The target is a DUF3284 domain-containing protein from Streptococcus, and the starting design is a helical minibinder lying across its helices and strands.

Target: MEIIKTADVSITALFQVVTDSLKRDYHENTLKKLTDEAIVPGLNYIKTFGSSQQHQIKVVVENFDAPNQYVVSFHSNRGKQTISYHFKALEANKTLIAYAQDLQASDIFQKGNRFLMNTVFKKSIEKQTQAQLDALVMHAKDLDTSEKERQS

Starting design: DDEEEAERLIELASEAFDKFLDEGDPELVPLIKALLIELFGIDDPEEREFFSEFVEDFAEESEAIKKTQFGILEKKRKRQ

Modelled complex:
Amino acid sequence: MEIIKTADVSITALFQVVTDSLKRDYHENTLKKLTDEAIVPGLNYIKTFGSSQQHQIKVVVENFDAPNQYVVSFHSNRGKQTISYHFKALEANKTLIAYAQDLQASDIFQKGNRFLMNTVFKKSIEKQTQAQLDALVMHAKDLDTSEKERQS
Amino acid sequence: DDEEEAERLIELASEAFDKFLDEGDPELVPLIKALLIELFGIDDPEEREFFSEFVEDFAEESEAIKKTQFGILEKKRKRQ
């Protein structure tokens, strides 16, 4: 699944929102503060979830090239999901966003799962991702506004 | 007929999944499971359990991934 869009916001603000999201998730799942210096390819942690905390997924930062690229993967028994952000500054306050999300399912999940993925789950995930990317842009615009006010 | 019922079940399951991703209500997971078991007509108890576990695991994993990507947005929006 791929989404390409243009946002009226700086590349620095967009990348900061993505970085802040990673830092928040890291802290929520490890109880440790993630510093900017520690965000490098190979950084990983365990995320526990489910109603009784019975599920685990390994989060791996595959690439972190500020402000242009962030690649993260999610590893479980069901397979691997990879999410890729690519940002390109078109103007000082106009940024091209290329988002990709790929699932590499395990063999057990492949037979029946491909139909489910294409009929029920894929459309909802695409709709949700579109909405969340728009919200990330709005959050990034808020950061740009706050930064300008602080400097005045 | 059967095609109309299948389309209805797909729509209901998609809506429940979409709402689960948006709100995180754990009660929606059993609903999604029941709708999809009915849609595919799964009668064998062993296949039903495997399928049910798959649906639950995927739905919860999808929500967890969404929170990693977008969780920072949820708390900002809950302010009065």

Binder F17, L36, F40, F54 and F58 cover a hydrophobic stretch of the target that includes F115, L116, M117 and F121. Binder helix 3 continues across target F49, I57 and F74, and the following loop reaches target L136. All structures and binding effects here are computed; none were measured. Changes always refer to the binder, and each variant is compared with the template, the best design so far.

## Variant 1: D57N/F58Y

If I had to sum up the prediction for D57N/F58Y in a word, it'd be neutral. In helix 3, N57 trades a salt bridge with target R78 for a hydrogen bond to target H55. Y58 keeps the ring against target M117, F121 and I125, which may explain the tolerance. The template stays.

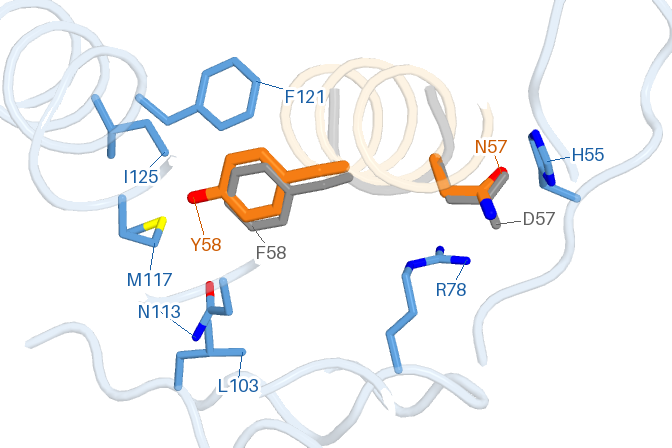
F58Y/D57N near target H55, R78, M117 and F121, with old side chains gray, new ones orange and target residues blue. Here and below, any dashes link polar atoms that lie close in one sampled model; the discussion ignores those that don't recur across predictions.

## Variant 2: L36I/V55E

When L36I/V55E is applied, contact with the target should weaken sharply. L36, in helix 2, sits against target L116, V120 and F121, while V55 grazes F121. The variant has no reliable placement. A charge beside that hydrophobic patch could be responsible, as could isoleucine's different branching.

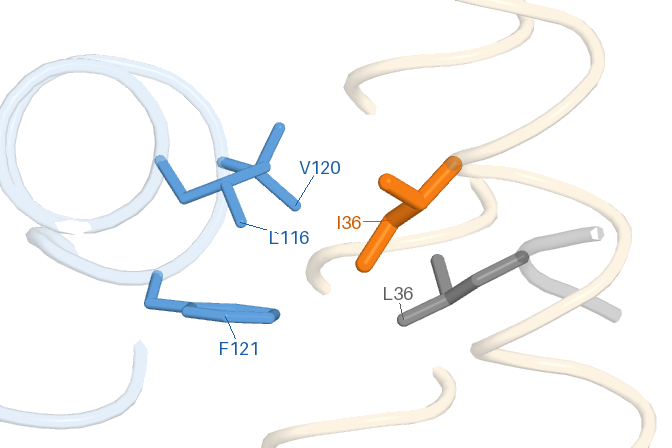
L36I beside target L116, V120 and F121.

## Variant 3: L36H/K66R

If L36H/K66R is made, predicted binding is poorer. The more polar H36 keeps target F121 but loses L116 and V120, and R66 in helix 3 largely withdraws from target Q132. Binder D18 also loses hydrogen bonds, so the cost may be spread around.

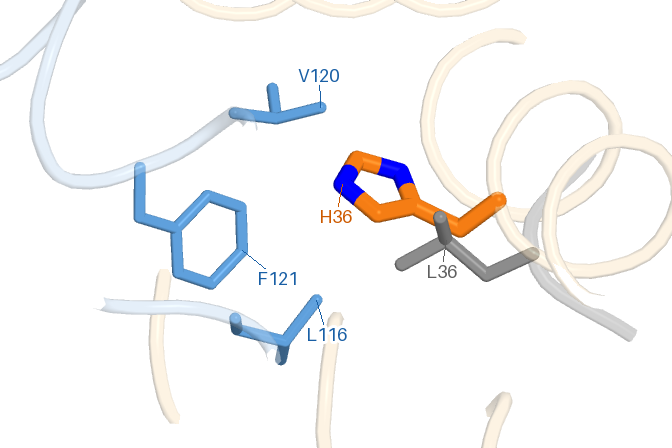
L36H beside target L116, V120 and F121.

## Variant 4: K75R/K76L

With K75R/K76L, the binder is expected to grip about the same. In helix 4, R75 still puts a positive charge near target R24. L76 keeps target H139 but gives up the salt bridge to D142, which apparently matters little. Neither change is kept.

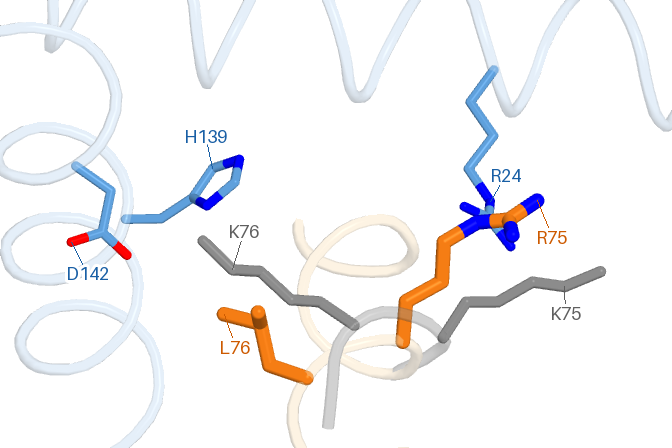
K75R/K76L near target R24, H139 and D142.

## Variant 5: L36F/F58M

The sequence containing L36F/F58M is predicted to bind more loosely. Both original residues touch target F121, and their replacements leave the binder's position uncertain. Since both remain hydrophobic, I suspect shape is the issue.

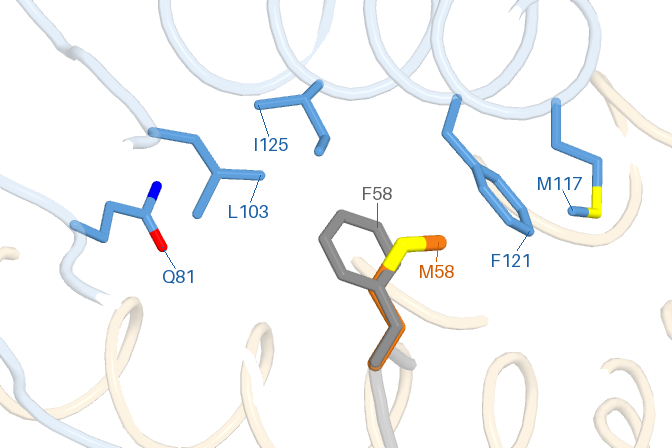
F58M near target M117, F121 and I125.

## Variant 6: S14D/I72F

In a word, the prediction for S14D/I72F is better. S14, in helix 1, only brushes the target, whereas D14 hydrogen-bonds to the side chain and backbone of target S124. Loop residue 72 moves from target D20, S21 and R24 to V17, S21 and H139, offering a broader nonpolar face. Either could help, and both enter the template.

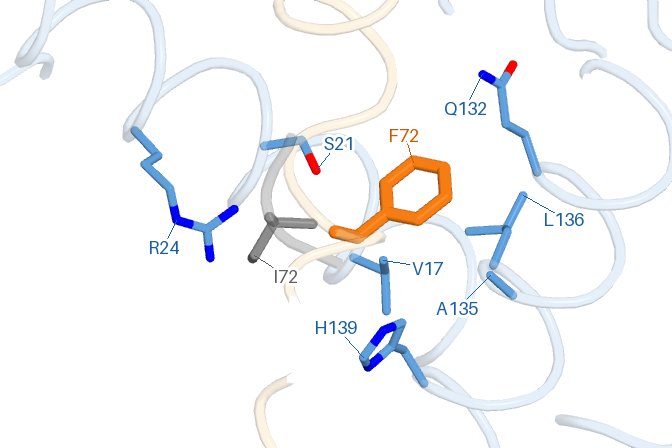
I72F near target V17, S21, R24 and H139.

## Variant 7: D18L/F54H

Apply D18L/F54H and modelled binding weakens greatly. L18, in helix 1, cannot keep aspartate's salt bridge to target K127 or its hydrogen bonding to Q128. In helix 3, F54 spans target F109, G112, N113 and L116, while H54 reaches only M117. Both losses plausibly contribute.

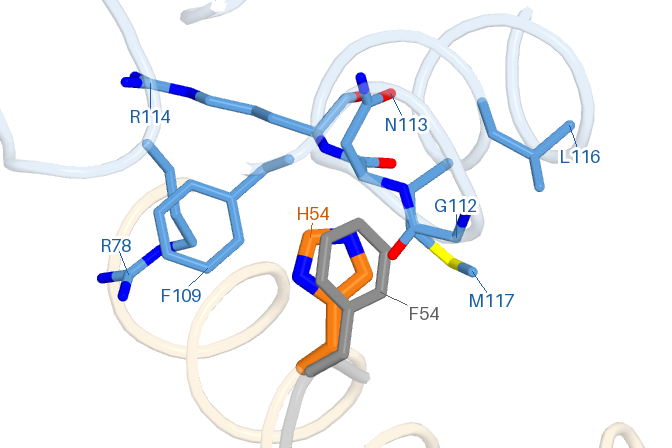
F54H near target F109, N113, L116 and M117.

## Variant 8: F58T

If F58T is made, binding is likely to be much poorer. The ring lay against target L116, M117 and F121, and with threonine no dependable arrangement emerges. A side chain that is both short and polar probably suits this greasy surface badly.

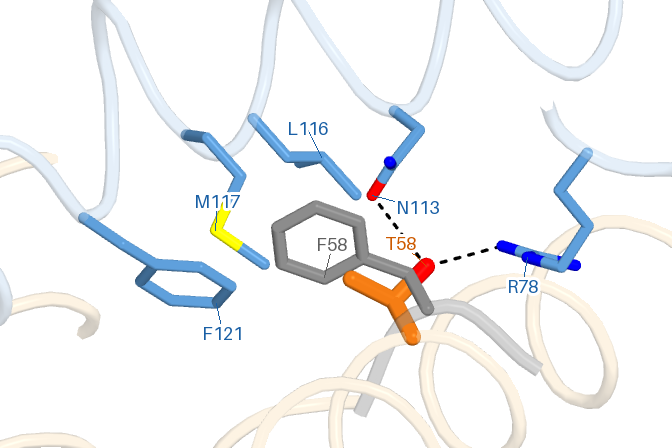
F58T near target L116, M117 and F121.

## Variant 9: F58Y/Q69R

With F58Y/Q69R, the predicted grip is far worse. The model cannot settle on a placement, leaving new contacts unknown. Y58 was tolerated in variant 1, on an earlier template, so suspicion falls on the loop, where a long, charged arginine replaces the glutamine beside target I83.

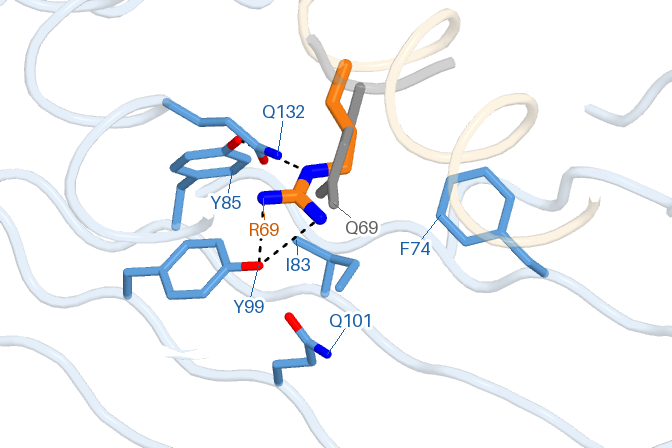
Q69R near target F74, I83 and Y85.

## Variant 10: A59V

The sequence containing A59V is predicted to bind more tightly. Neither side chain at this helix 3 position consistently touches the target, so direct contact doesn't explain it. Binder L36 and F51 gain target M117 while other contacts fade, suggesting the helices resettle. V59 joins the template.

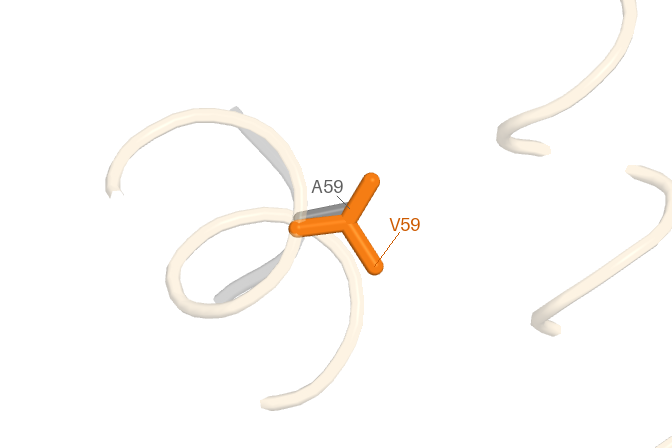
A59V, with no target residue close enough to draw.

## Variant 11: F58V/L73D

My one-word summary of the prediction for F58V/L73D is better. V58 touches target L116 instead of M117 and F121, and loop residue 73 lets go of target A135 and H139. Those contacts don't explain the gain, although binder F40 and F54 recover target F115 and F109. Valine is about threonine's size but nonpolar, which may matter, though the template also differs from variant 8's. Both changes carry forward.

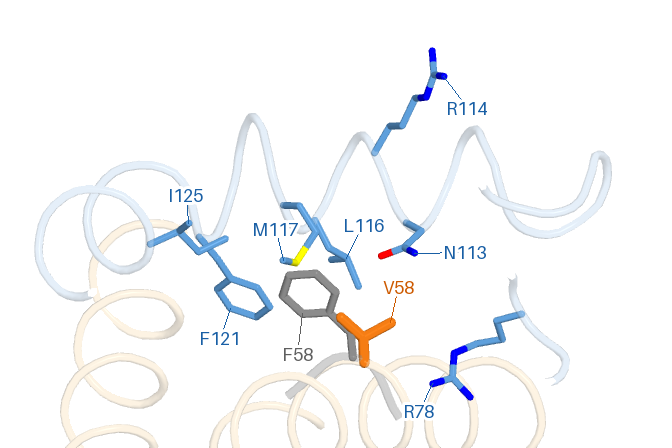
F58V near target L116, M117 and F121.

## Variant 12: F17R

When F17R is applied, binding should weaken. In helix 1, F17 rests against target F121, S124 and I125. Arginine keeps F121 and hydrogen-bonds to S124 and Q128, but loses I125, while binder D14 and D18 shed hydrogen bonds. The new polar contacts seem a poor trade for the ring.

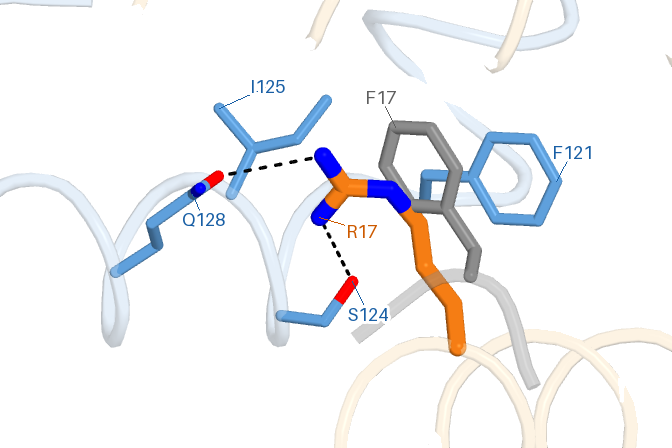
F17R beside target F121, S124, I125 and Q128.

## Variant 13: L36D/G71Y

If L36D/G71Y is made, predicted binding is far poorer. L36 now only skims target L116, V120 and F121, and G71 skims A135. With no trustworthy model of the complex, I can only suggest that the charge dislikes its hydrophobic surroundings, or that the loop needs glycine's flexibility.

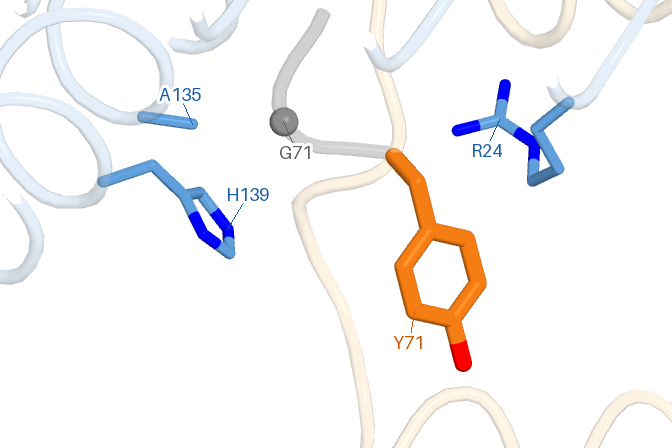
G71Y near target R24, A135 and H139.

## Variant 14: I32K/E61S

With I32K/E61S, expect a much worse grip. I32, in helix 2, touches target F121, while E61, in helix 3, lies along target F49 and I57 and pairs with R78. The variant's placement is unresolved. Lysine brings charge to a nonpolar site and serine cannot form the salt bridge, so either could hurt.

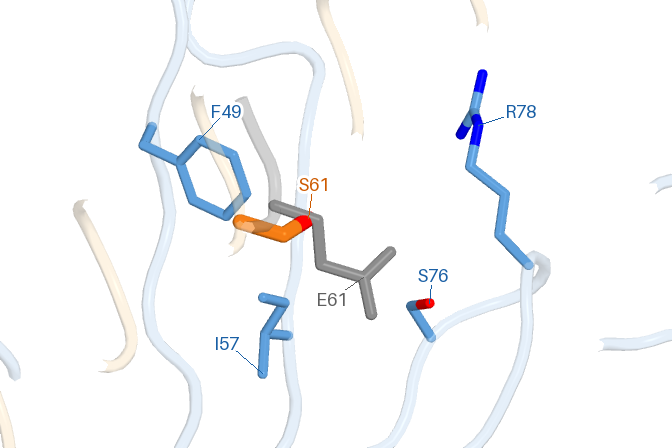
E61S near target F49, I57, S76 and R78.

## Variant 15: D57Y/A64Y

The sequence containing D57Y/A64Y is modelled as binding more loosely. Y57 touches target H55, N77, R78 and F109 but loses the salt bridge. Y64 extends from target F49 to K47 and I57. Despite this wider coverage, binder V58, E60 and I65 lose contacts, so the rings may push helix 3 out of position.

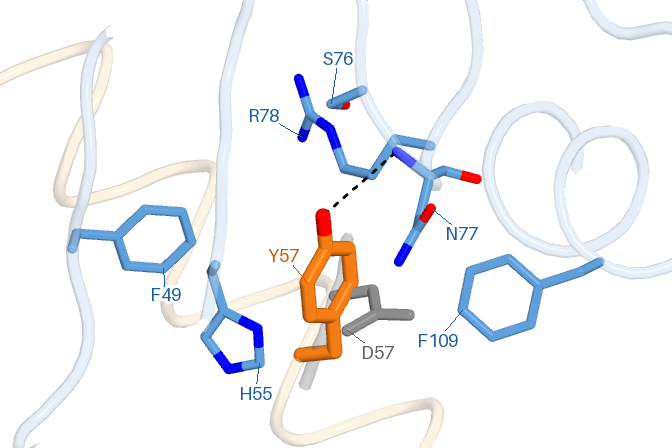
D57Y near target H55, N77, R78 and F109.

## Variant 16: D14Q/E56R

I'd sum up the prediction for D14Q/E56R as far worse. Q14 abandons target S124 and hydrogen-bonds to the backbone of V120. In helix 3, R56 loses glutamate's hydrogen bonds to target Q54 and H55. Both sites may prefer an acidic hydrogen-bond acceptor, though their effects can't be separated.

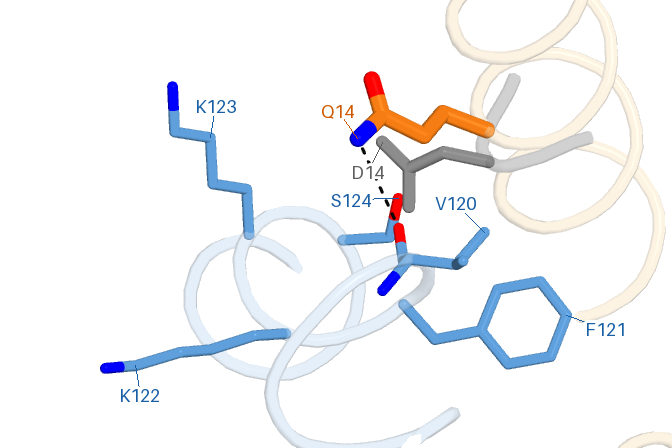
D14Q near target V120 and S124.

## Variant 17: D22N/L36P

When D22N/L36P is applied, binding should weaken drastically. D22, in helix 1, hydrogen-bonds to target Q128, and L36 sits lightly against target V120 and its neighbours. No convincing complex results. Proline is the likelier cause, since it disrupts the backbone hydrogen bonding a helix needs.

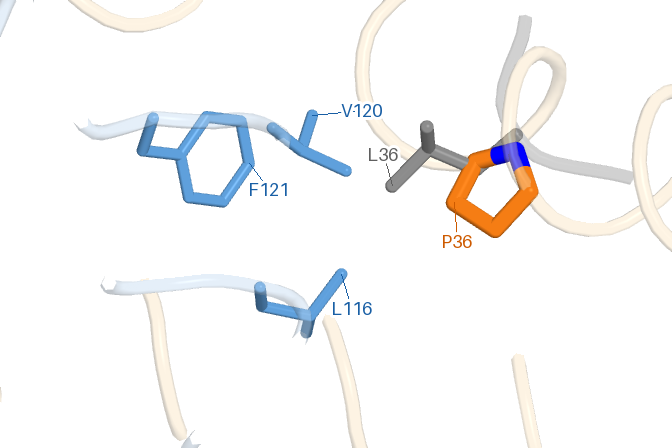
L36P, laid onto the earlier design's pose, near target L116, V120 and F121.

## Variant 18: D22N/F40M

If D22N/F40M is made, binding is likely to be better. N22 keeps the hydrogen bond to target Q128, and M40 keeps target F115, now joined by binder L39. Flexible methionine may let helix 2 settle closer, but neither change is tested alone. The result also points to proline as variant 17's problem. Both enter the template.

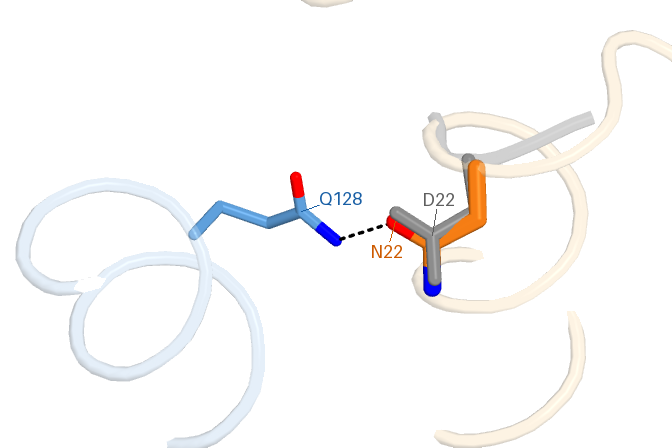
D22N beside target Q128.

## Variant 19: A64T/T68A

With A64T/T68A, the predicted grip is worse. T64 adds target K47 to its F49 contact. At the end of helix 3, A68 still touches target F74 but has no hydroxyl to hydrogen-bond with D25 and K47, a plausible source of the loss. The template stays.

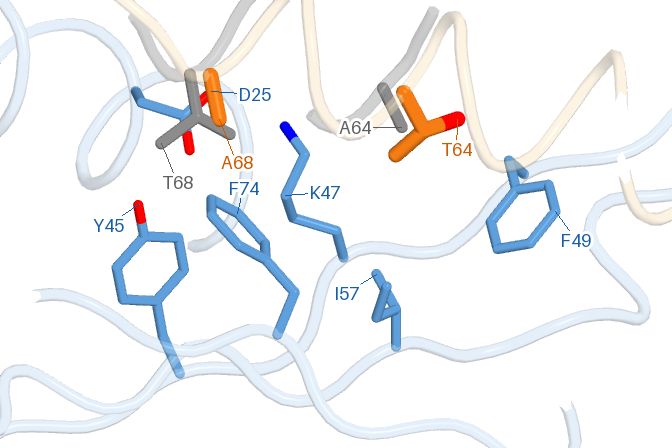
T68A/A64T near target D25, K47, F49 and F74.

## The final design

Variant 18 is the best overall, carrying S14D/D22N/F40M/F58V/A59V/I72F/L73D, and is predicted to bind far better than the start.

Final design: DDEEEAERLIELADEAFDKFLNEGDPELVPLIKALLIELMGIDDPEEREFFSEFVEDVVEESEAIKKTQFGFDEKKRKRQ

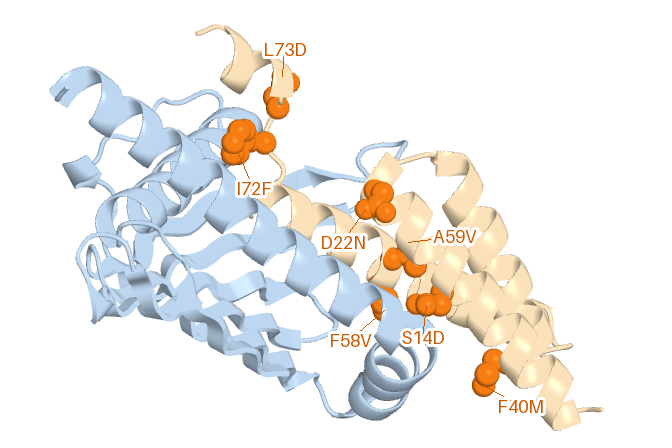
The final complex, with the target pale blue, the binder pale orange and side chains that differ from the start as orange spheres.

The predictions favor nonpolar side chains over the target surface from F109 to F121: phenylalanine at binder 17 and 54, aliphatic residues at 32, 36, 39, 58 and 59, and methionine at 40. V59 touches target F121 in the final model. Every variant replacing L36 fared worse, though each carried another change.

Around that patch, they favor well-placed polar groups: binder D14 for target S124, D18 and N22 for K127 and Q128, E56 for Q54 and H55, E61 for R78, and T68 for D25 and K47. In the loop, they favor keeping Q69, F70 and G71, with phenylalanine at 72. Most of these preferences come from paired changes or modelled contacts, so they are tentative.

They argue against charged or short polar residues in the hydrophobic patch, proline in helix 2, arginine at 69, and bulky rings at 57 and 64 together.